A phenylalanine on one of its helices, flanked by aliphatic and charged side chains, marked the binding site on the target, a ribbon-helix-helix CopG domain-containing protein from Oryzomicrobium. The binder was a nanobody of 122 residues.

Target sequence: MHPKFLTARITEENKNELKKSGLMAKALETYIAEATIETIIDALKARFETGRVVGEDIKQAAFLIDPAVCAKLDEFAARTGLSCDLIVRLIIESHQKED

Starting nanobody: QVQLVESGGGSVQAGGSLRLSCAASGSNFKILVEGWYRQAPGKQRELVAAILIGDYTDYADFVKGRFTISRDNAKNTVYLQMNSLKPEDTAVYYCKALALDLSSPGSFGHYWGQGTQVTVSS

Folding the sequences together gives this model.
């Protein structure tokens, strides 16, 4: 099986969350592998309830990811109608709890 | 860019029903979540129900099957069917939306309606 590049637009806060476990690509791979459609829905619900401010500082990043994980991300995009970029941000966001 | 207009509020006797509507209008947006909040005098605004992409729904615990949220995508309208109303349900009900701004990729907006009064008499 051959790893595949995933490019995504993420926030600095997303990067910091991924860095907590060391390797950002591995952390992202784990988060996507563990995610379900409910993960994405719950993240949207959290944004809705908290009133998170518009105009996030978003920058492009690249990750070397297992093709099976990339395929799962594509499936989420197909089911939700959301872009892969947004889905990645929502999945990472589901791990970014306020203290 | 999104305007929300509520309708359907009014006065009803306990045990009665009302149906609230929230019509969304505007340009260059995609609604991701729509829902209803309520605020009684002297209380904090609280979530009642929300409908998300894929028609996923979420309800506050106090709803307990009495209210149903639904959506008519053709009309860009969300409904809250409120049955078995209690005096405790008396409040101003607000429609809220979380929407993507299609003209500014990656940006979300939060939009509120003006509110509609629901009064439930004993």
């Amino acid at each position: 099986m051959h790893p595949k590049f995933l490019t995504a637009r993420i926030t600095e806060e997303n990067k910091n969350e991924l860095k907590k476990s060391g390797l950002m690509a591995k952390a992202l791979e784990t988060y996507i592998a563990e995610a379900t459609i409910e993960t994405i829905i719950d993240a949207l619900k959290a944004r809705f309830e908290t009133g998170r401010v518009v105009g996030e500082d978003i920058k492009q990043a690249a990750f070397l990811i297992d093709p099976a994980v990339c395929a799962k991300l594509d499936e989420f995009a197909a089911r939700t109608g959301l872009s892969c970029d947004l889905i990645v941000r929502l999945i990472i966001e589901s791990h970014q709890k306020e203290d | 860019q999104v305007q929300l207009v509520e309708s359907g509020g009014g006065s009803v006797q306990a045990g009665g029903s009302l149906r609230l509507s929230c019509a969304a209008s505007g340009s260059n947006f995609k609604i991701l979540v729509e829902g209803w909040y309520r605020q009684a005098p002297g209380k904090q605004r609280e979530l009642v129900a929300a409908i998300l992409i894929g028609d996923y729904t979420d309800y506050a615990d106090f709803v307990k099957g009495r209210f149903t949220i639904s959506r008519d995508n053709a009309k860009n309208t969300v409904y809250l069917q409120m049955n078995s109303l209690k005096p405790e349900d008396t409040a101003v009900y607000y429609c809220k939306a979380l929407a993507l701004d299609l003209s500014s990729p990656g940006s979300f907006g939060h939009y509120w309606g003006q509110g509609t009064q629901v009064t439930v008499s004993s």

All structures and outcomes here were computed, and none was tested by experiment. Residues are numbered sequentially along each chain, not by an antibody scheme. Each variant was made from the running best, initially the starting nanobody, and compared with it.

The first variant had alanine in place of Val33 and phenylalanine in place of Lys96. Both original residues lay against target Phe48; the valine also met Leu44, and the lysine hydrogen-bonded to the Phe48 backbone. Introducing the pair greatly decreased predicted affinity. No reliable pose emerged, perhaps because both nonpolar bulk and a hydrogen-bond donor had been removed.

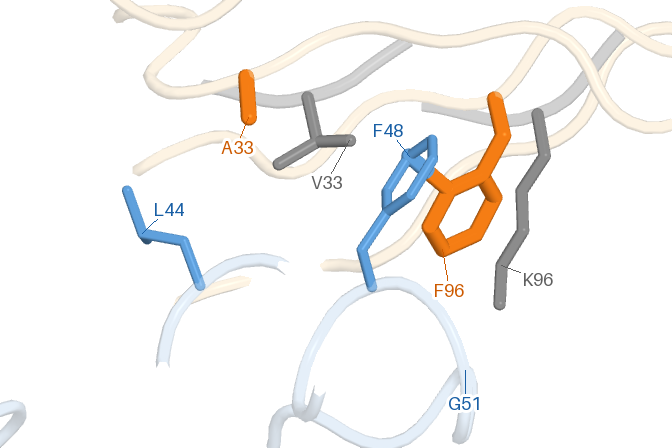
Phenylalanine in place of Lys96 and alanine in place of Val33 near Leu44 and Phe48, with old side chains gray, new ones orange and target residues blue. Dashes in these pictures mark polar contacts in a single prediction; the text follows the consensus of the predictions, so the two can differ.

Next came aspartate in place of Glu34, which grazed target Phe48, and tyrosine in place of Phe108, which rested on target Arg47 and Leu86. The predicted effect on affinity was detrimental. Tyrosine hydrogen-bonded to Arg47 and reached target Val54 but left Leu86, while binder Val33 lost target Leu44 and binder Leu32 gained Leu86. The new bond may not have repaid the rearranged packing.

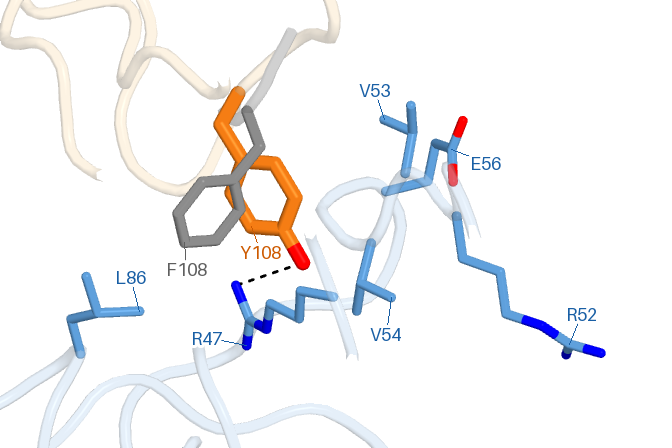
Tyrosine in place of Phe108, with target Arg47, Val54 and Leu86.

Glutamine in place of Leu100, a partner of target Leu86, was paired with leucine in place of Gly109, which had no steady contact. This variant was thought to be about as able to bind as the running best, and was not kept. Glutamine only brushed Leu86, while the new leucine met target Val53, possibly offsetting the loss.

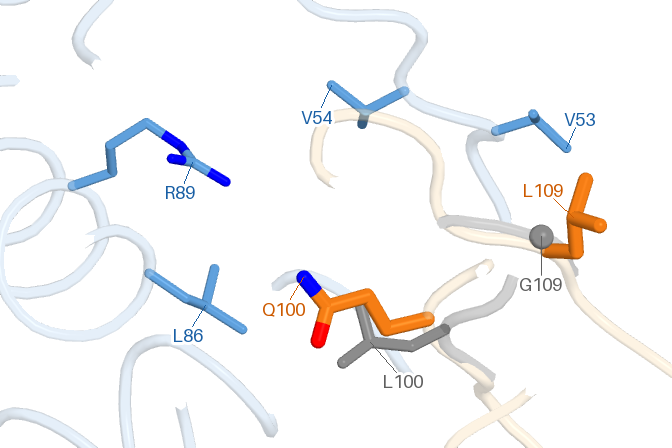
Glutamine in place of Leu100 and leucine in place of Gly109, with target Val53 and Leu86.

Glycine in place of Glu34 and arginine in place of Lys96 altered a marginal contact and a hydrogen bond, both with target Phe48. The computed outcome was a loss of binding, without a dependable pose. Preserving the positive charge was not enough, at least beside a glycine that may have loosened the fold.

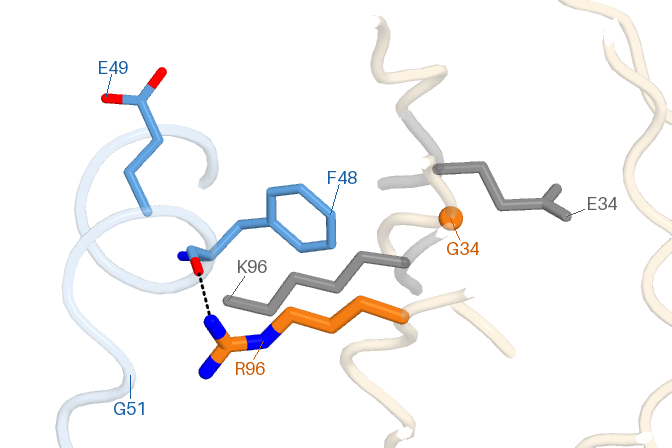
Arginine in place of Lys96 and glycine in place of Glu34, with target Phe48 and Glu49.

Isoleucine in place of Lys96 and tryptophan in place of Phe108 changed residues touching target Phe48, Arg47 and Leu86. The variant was expected to fall far short of the running best. Its placement was uncertain, though isoleucine's side chain could not have supplied lysine's hydrogen bond.

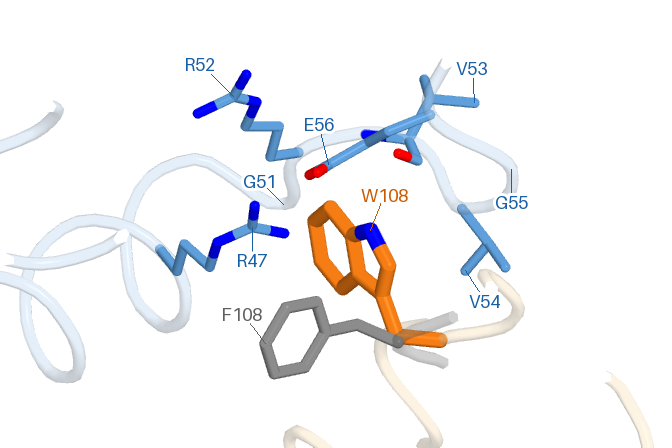
Tryptophan in place of Phe108, laid onto the earlier pose, near target Arg47 and Val54.

Another variant combined methionine in place of Leu52, lysine in place of Tyr56 and arginine in place of Leu98. On the target, the first had touched Ile41, Leu44 and Lys45, the second Ile41, and the third Arg47 and Phe48. Introducing them sharply decreased predicted affinity and left no credible pose. Two added positive charges near Lys45 and Arg47 were plausibly unwelcome.

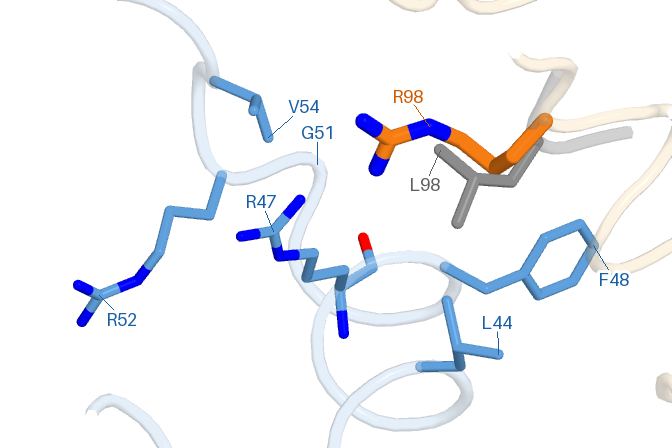
Arginine in place of Leu98, with target Leu44, Arg47 and Phe48.

Isoleucine in place of Lys30 came with asparagine in place of His110. These had hydrogen-bonded to the target backbone at Gly81 and Arg52, respectively, and the histidine also lay on Gly51. The modelled effect on affinity was strongly detrimental. No pose was trustworthy, perhaps because two polar anchors were disturbed at once.

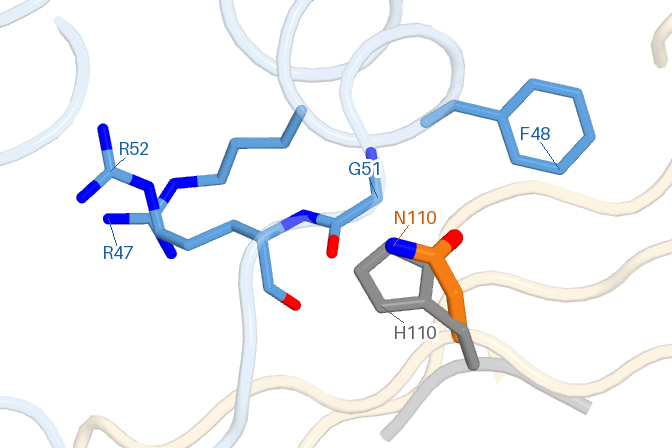
Asparagine in place of His110, with target Gly51 and Arg52.

Histidine in place of Lys30 and leucine in place of Lys96 replaced the donors to the backbone of target Gly81 and Phe48. The variant was predicted to be less able to bind. Histidine merely skimmed target Leu82, and leucine kept the Phe48 packing without the bond. Binder His110 gained backbone bonds to target Arg47 and Phe48, apparently too little compensation.

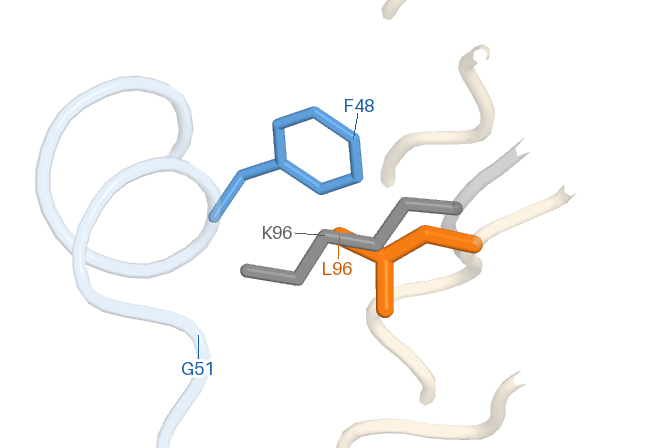
Leucine in place of Lys96, with target Phe48 and Gly51.

Tyrosine in place of Lys96, on target Phe48, was tried with valine in place of Phe108, on target Arg47 and Leu86. The outcome was a large predicted loss of binding, with no settled pose. Losing the lysine was a recurring suspect, although it was never replaced alone.

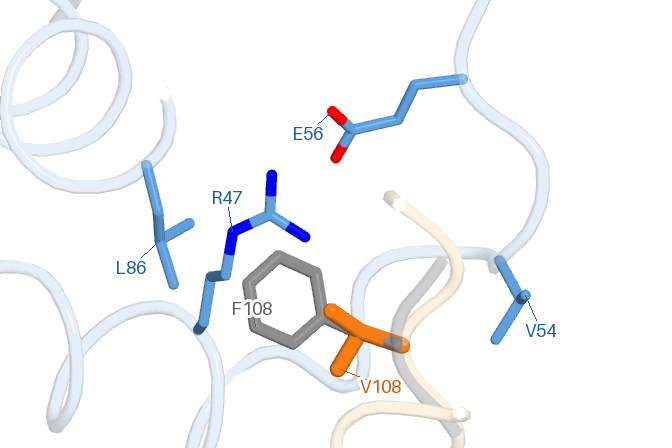
Valine in place of Phe108, laid onto the earlier pose, near target Arg47 and Leu86.

Valine in place of Leu32, methionine in place of Leu98 and tryptophan in place of Phe108 varied the nonpolar cover over target Leu44, Arg47, Phe48 and Leu86. The variant was expected to roughly equal the running best, and was set aside. Valine withdrew from Leu44, but methionine and tryptophan both reached it while keeping their predecessors' contacts. Tryptophan was thus tolerable here, casting further suspicion on its earlier companion, isoleucine at position 96.

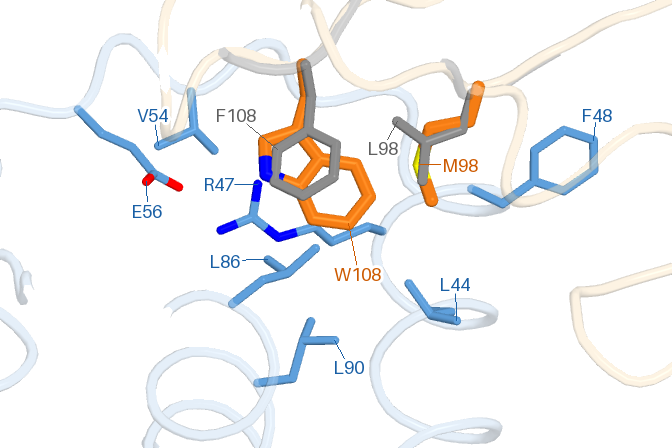
Tryptophan in place of Phe108 and methionine in place of Leu98, with target Leu44, Arg47, Phe48 and Leu86.

Glycine in place of Ala97 and proline in place of Ser107 changed residues in faint contact with target Phe48 and Val54, respectively. Introducing them left predicted affinity essentially unchanged, and neither was retained. Proline settled against target Val53 and Val54, packing that brought no evident net benefit.

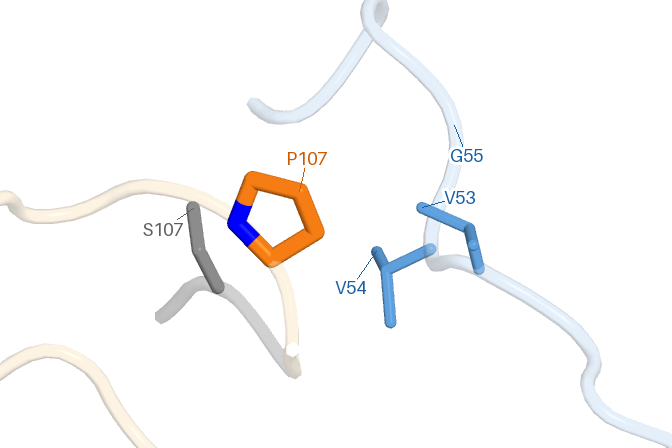
Proline in place of Ser107, with target Val53 and Val54.

Then came tryptophan in place of Gly35, tryptophan in place of Tyr56 and aspartate in place of Gly109. Gly35 had grazed target Phe48, Tyr56 had leaned on target Ile41, and Gly109 had no regular partner. The predicted effect on affinity was severely detrimental. No convincing pose remained; an indole where glycine had been may have crowded Phe48.

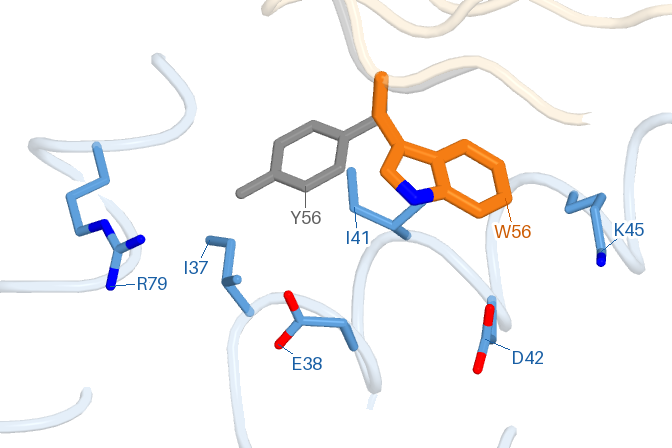
Tryptophan in place of Tyr56, laid onto the earlier pose, near target Ile41 and Lys45.

Methionine in place of Glu34, isoleucine in place of Lys96 and threonine in place of His110 altered contacts with target Phe48, Gly51 and Arg52. The variant was predicted to be far less able to bind and could not be placed reliably. Two backbone hydrogen bonds were at stake, and their loss would have been a reasonable explanation.

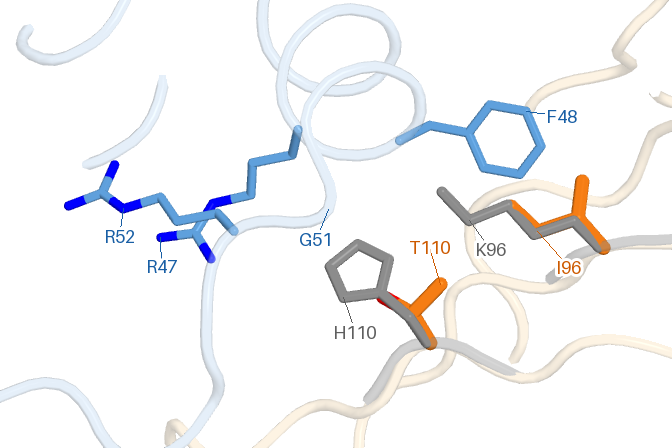
Threonine in place of His110 and isoleucine in place of Lys96, laid onto the earlier pose, near target Phe48, Gly51 and Arg52.

The next variant carried phenylalanine in place of Leu52, glycine in place of Pro105 and threonine in place of Phe108. Leu52 had covered target Ile41, Leu44 and Lys45, Pro105 had no steady contact, and Phe108 lay on target Arg47 and Leu86. The outcome was a predicted gain in binding, making this the running best. Phenylalanine covered the same three residues, perhaps more fully, and glycine brushed target Arg9 and Ile58. Threonine hydrogen-bonded to Arg47, while binder Leu32 picked up Leu86 and binder Asp58 lost its packing on Lys45. Since tyrosine had also bonded to Arg47 in a poorer variant, that bond alone seemed an insufficient explanation.

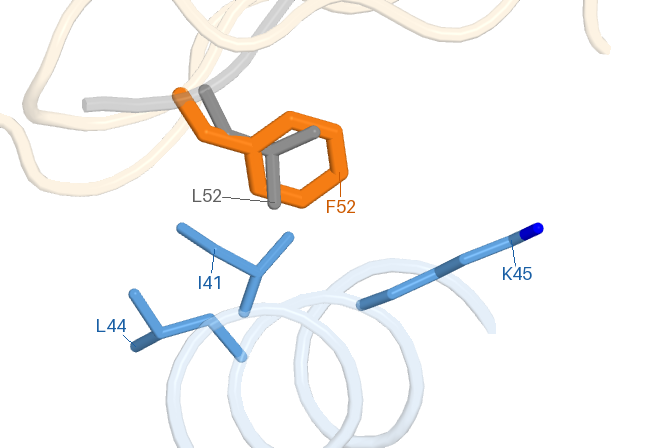
Phenylalanine in place of Leu52, with target Ile41, Leu44 and Lys45.

Proline in place of Ile53 accompanied arginine in place of His110. In the running best, the isoleucine touched target Thr80 and Leu82, while the histidine lay on target Phe48 and Gly51 and bonded to the backbone of Gly51 and Arg52. The variant was expected to surpass the running best in binding, and succeeded it. Proline added target Leu44, which binder Leu32 relinquished, and may have stiffened CDR2. Arginine kept the packing and bonded to the Phe48 backbone instead.

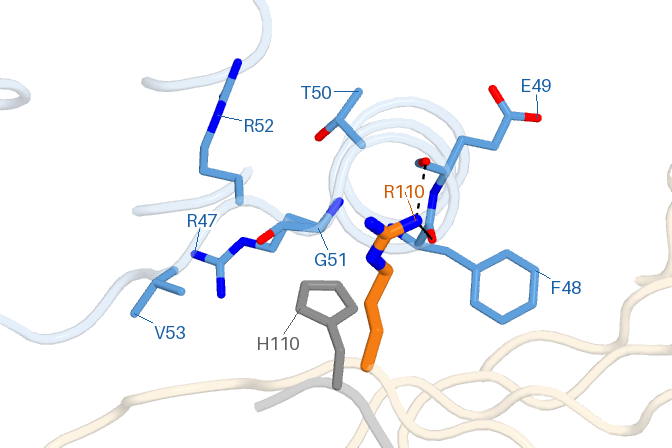
Arginine in place of His110, with target Phe48, Gly51 and Arg52.

Tryptophan in place of Val33 and leucine in place of Tyr56 changed residues resting on target Leu44 and Phe48, and on target Ile41, respectively. Introducing them greatly decreased predicted affinity, leaving no reliable pose. With the earlier alanine variant, this hinted that position 33 had a narrow size tolerance, though neither test isolated it.

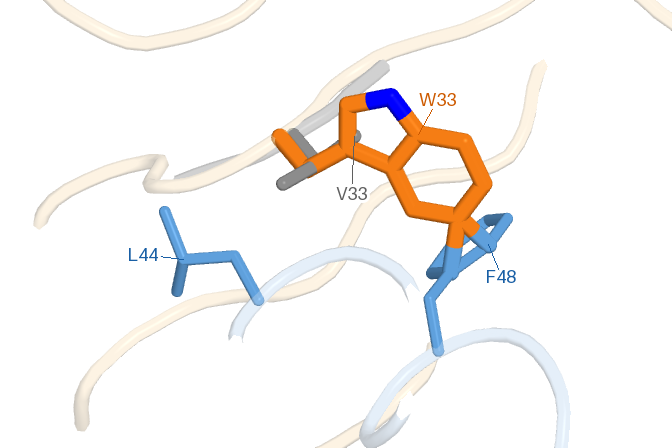
Tryptophan in place of Val33, with target Leu44 and Phe48.

Alanine in place of Gly106 and arginine in place of Ser107 enlarged two CDR3 residues, the first skirting target Ile58 and Arg89, the second target Glu56. The predicted effect on affinity was beneficial, and both were carried forward. Alanine packed against Ile58, arginine lay along the oppositely charged Glu56, and the backbone of binder Gly105 hydrogen-bonded to Arg89. Together they probably seated the loop more firmly.

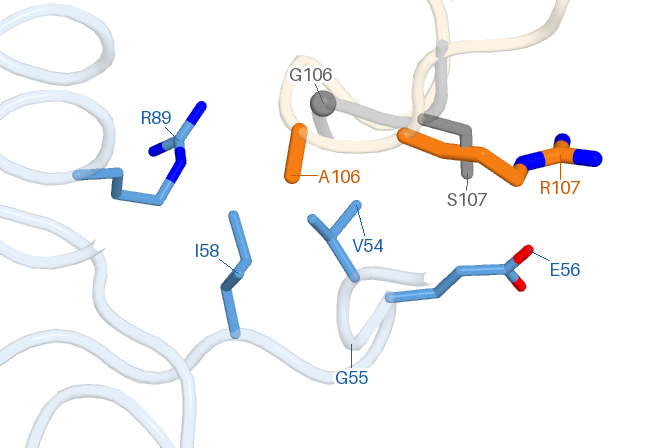
Alanine in place of Gly106 and arginine in place of Ser107, with target Glu56, Ile58 and Arg89.

Asparagine in place of Asp58, glutamine in place of Leu98 and serine in place of Gly105 were introduced together. Asp58 had formed a salt bridge with target Lys45, close to the like-charged Glu49; Leu98 had covered target Arg47 and Phe48; and Gly105 had bonded to target Arg89. The variant was predicted to be much less able to bind. Serine kept that bond and added one to target Arg9, but the salt bridge vanished and glutamine set a polar amide against Phe48. Those two changes likely outweighed the gain.

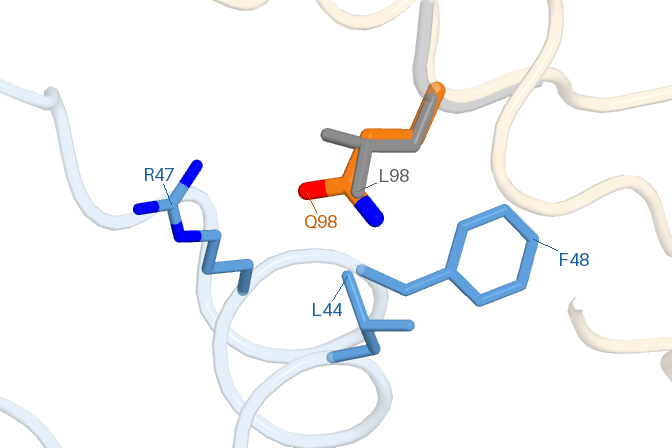
Glutamine in place of Leu98, with target Leu44, Arg47 and Phe48.

The best design overall therefore carried Phe52, Pro53, Gly105, Ala106, Arg107, Thr108 and Arg110. Its predicted binding was far better than that of the starting nanobody, with moderate confidence in the modelled interface.

Final nanobody: QVQLVESGGGSVQAGGSLRLSCAASGSNFKILVEGWYRQAPGKQRELVAAIFPGDYTDYADFVKGRFTISRDNAKNTVYLQMNSLKPEDTAVYYCKALALDLSSGARTGRYWGQGTQVTVSS

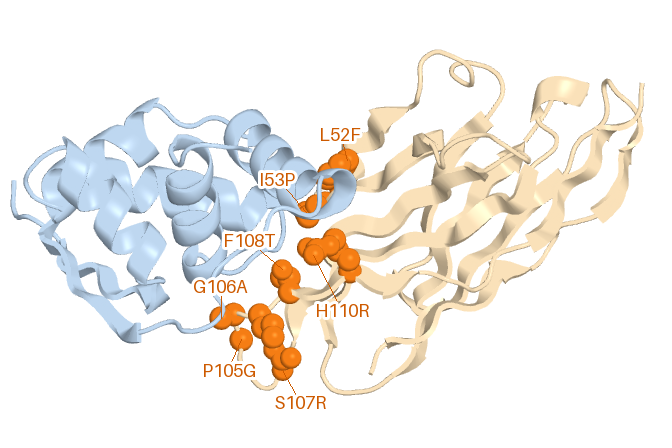
The final complex, with the target pale blue, the binder pale orange and side chains that differ from the start as orange spheres.

The predictions favored close nonpolar cover of target Phe48, Leu44 and Ile41, supplied by binder Val33, Tyr37, Leu98, Phe52 and Tyr56, with Pro53 reaching target Thr80 and Leu82, and Leu32 meeting Leu86. Around this core they favored polar anchors: binder Lys96 and Lys30 to the target backbone at Phe48 and Gly81, Asp58 to Lys45, and Thr108 to Arg47. The rest of CDR3 did well with small residues at 105 and 106, facing target Arg89 and Ile58, and arginines at 107 and 110, facing Glu56 and Gly51. Because substitutions always came in groups, individual credit remained an inference, but the predictions argued against replacing Lys96 or Lys30, resizing Val33, neutralizing Asp58, or putting a polar or charged side chain at position 98.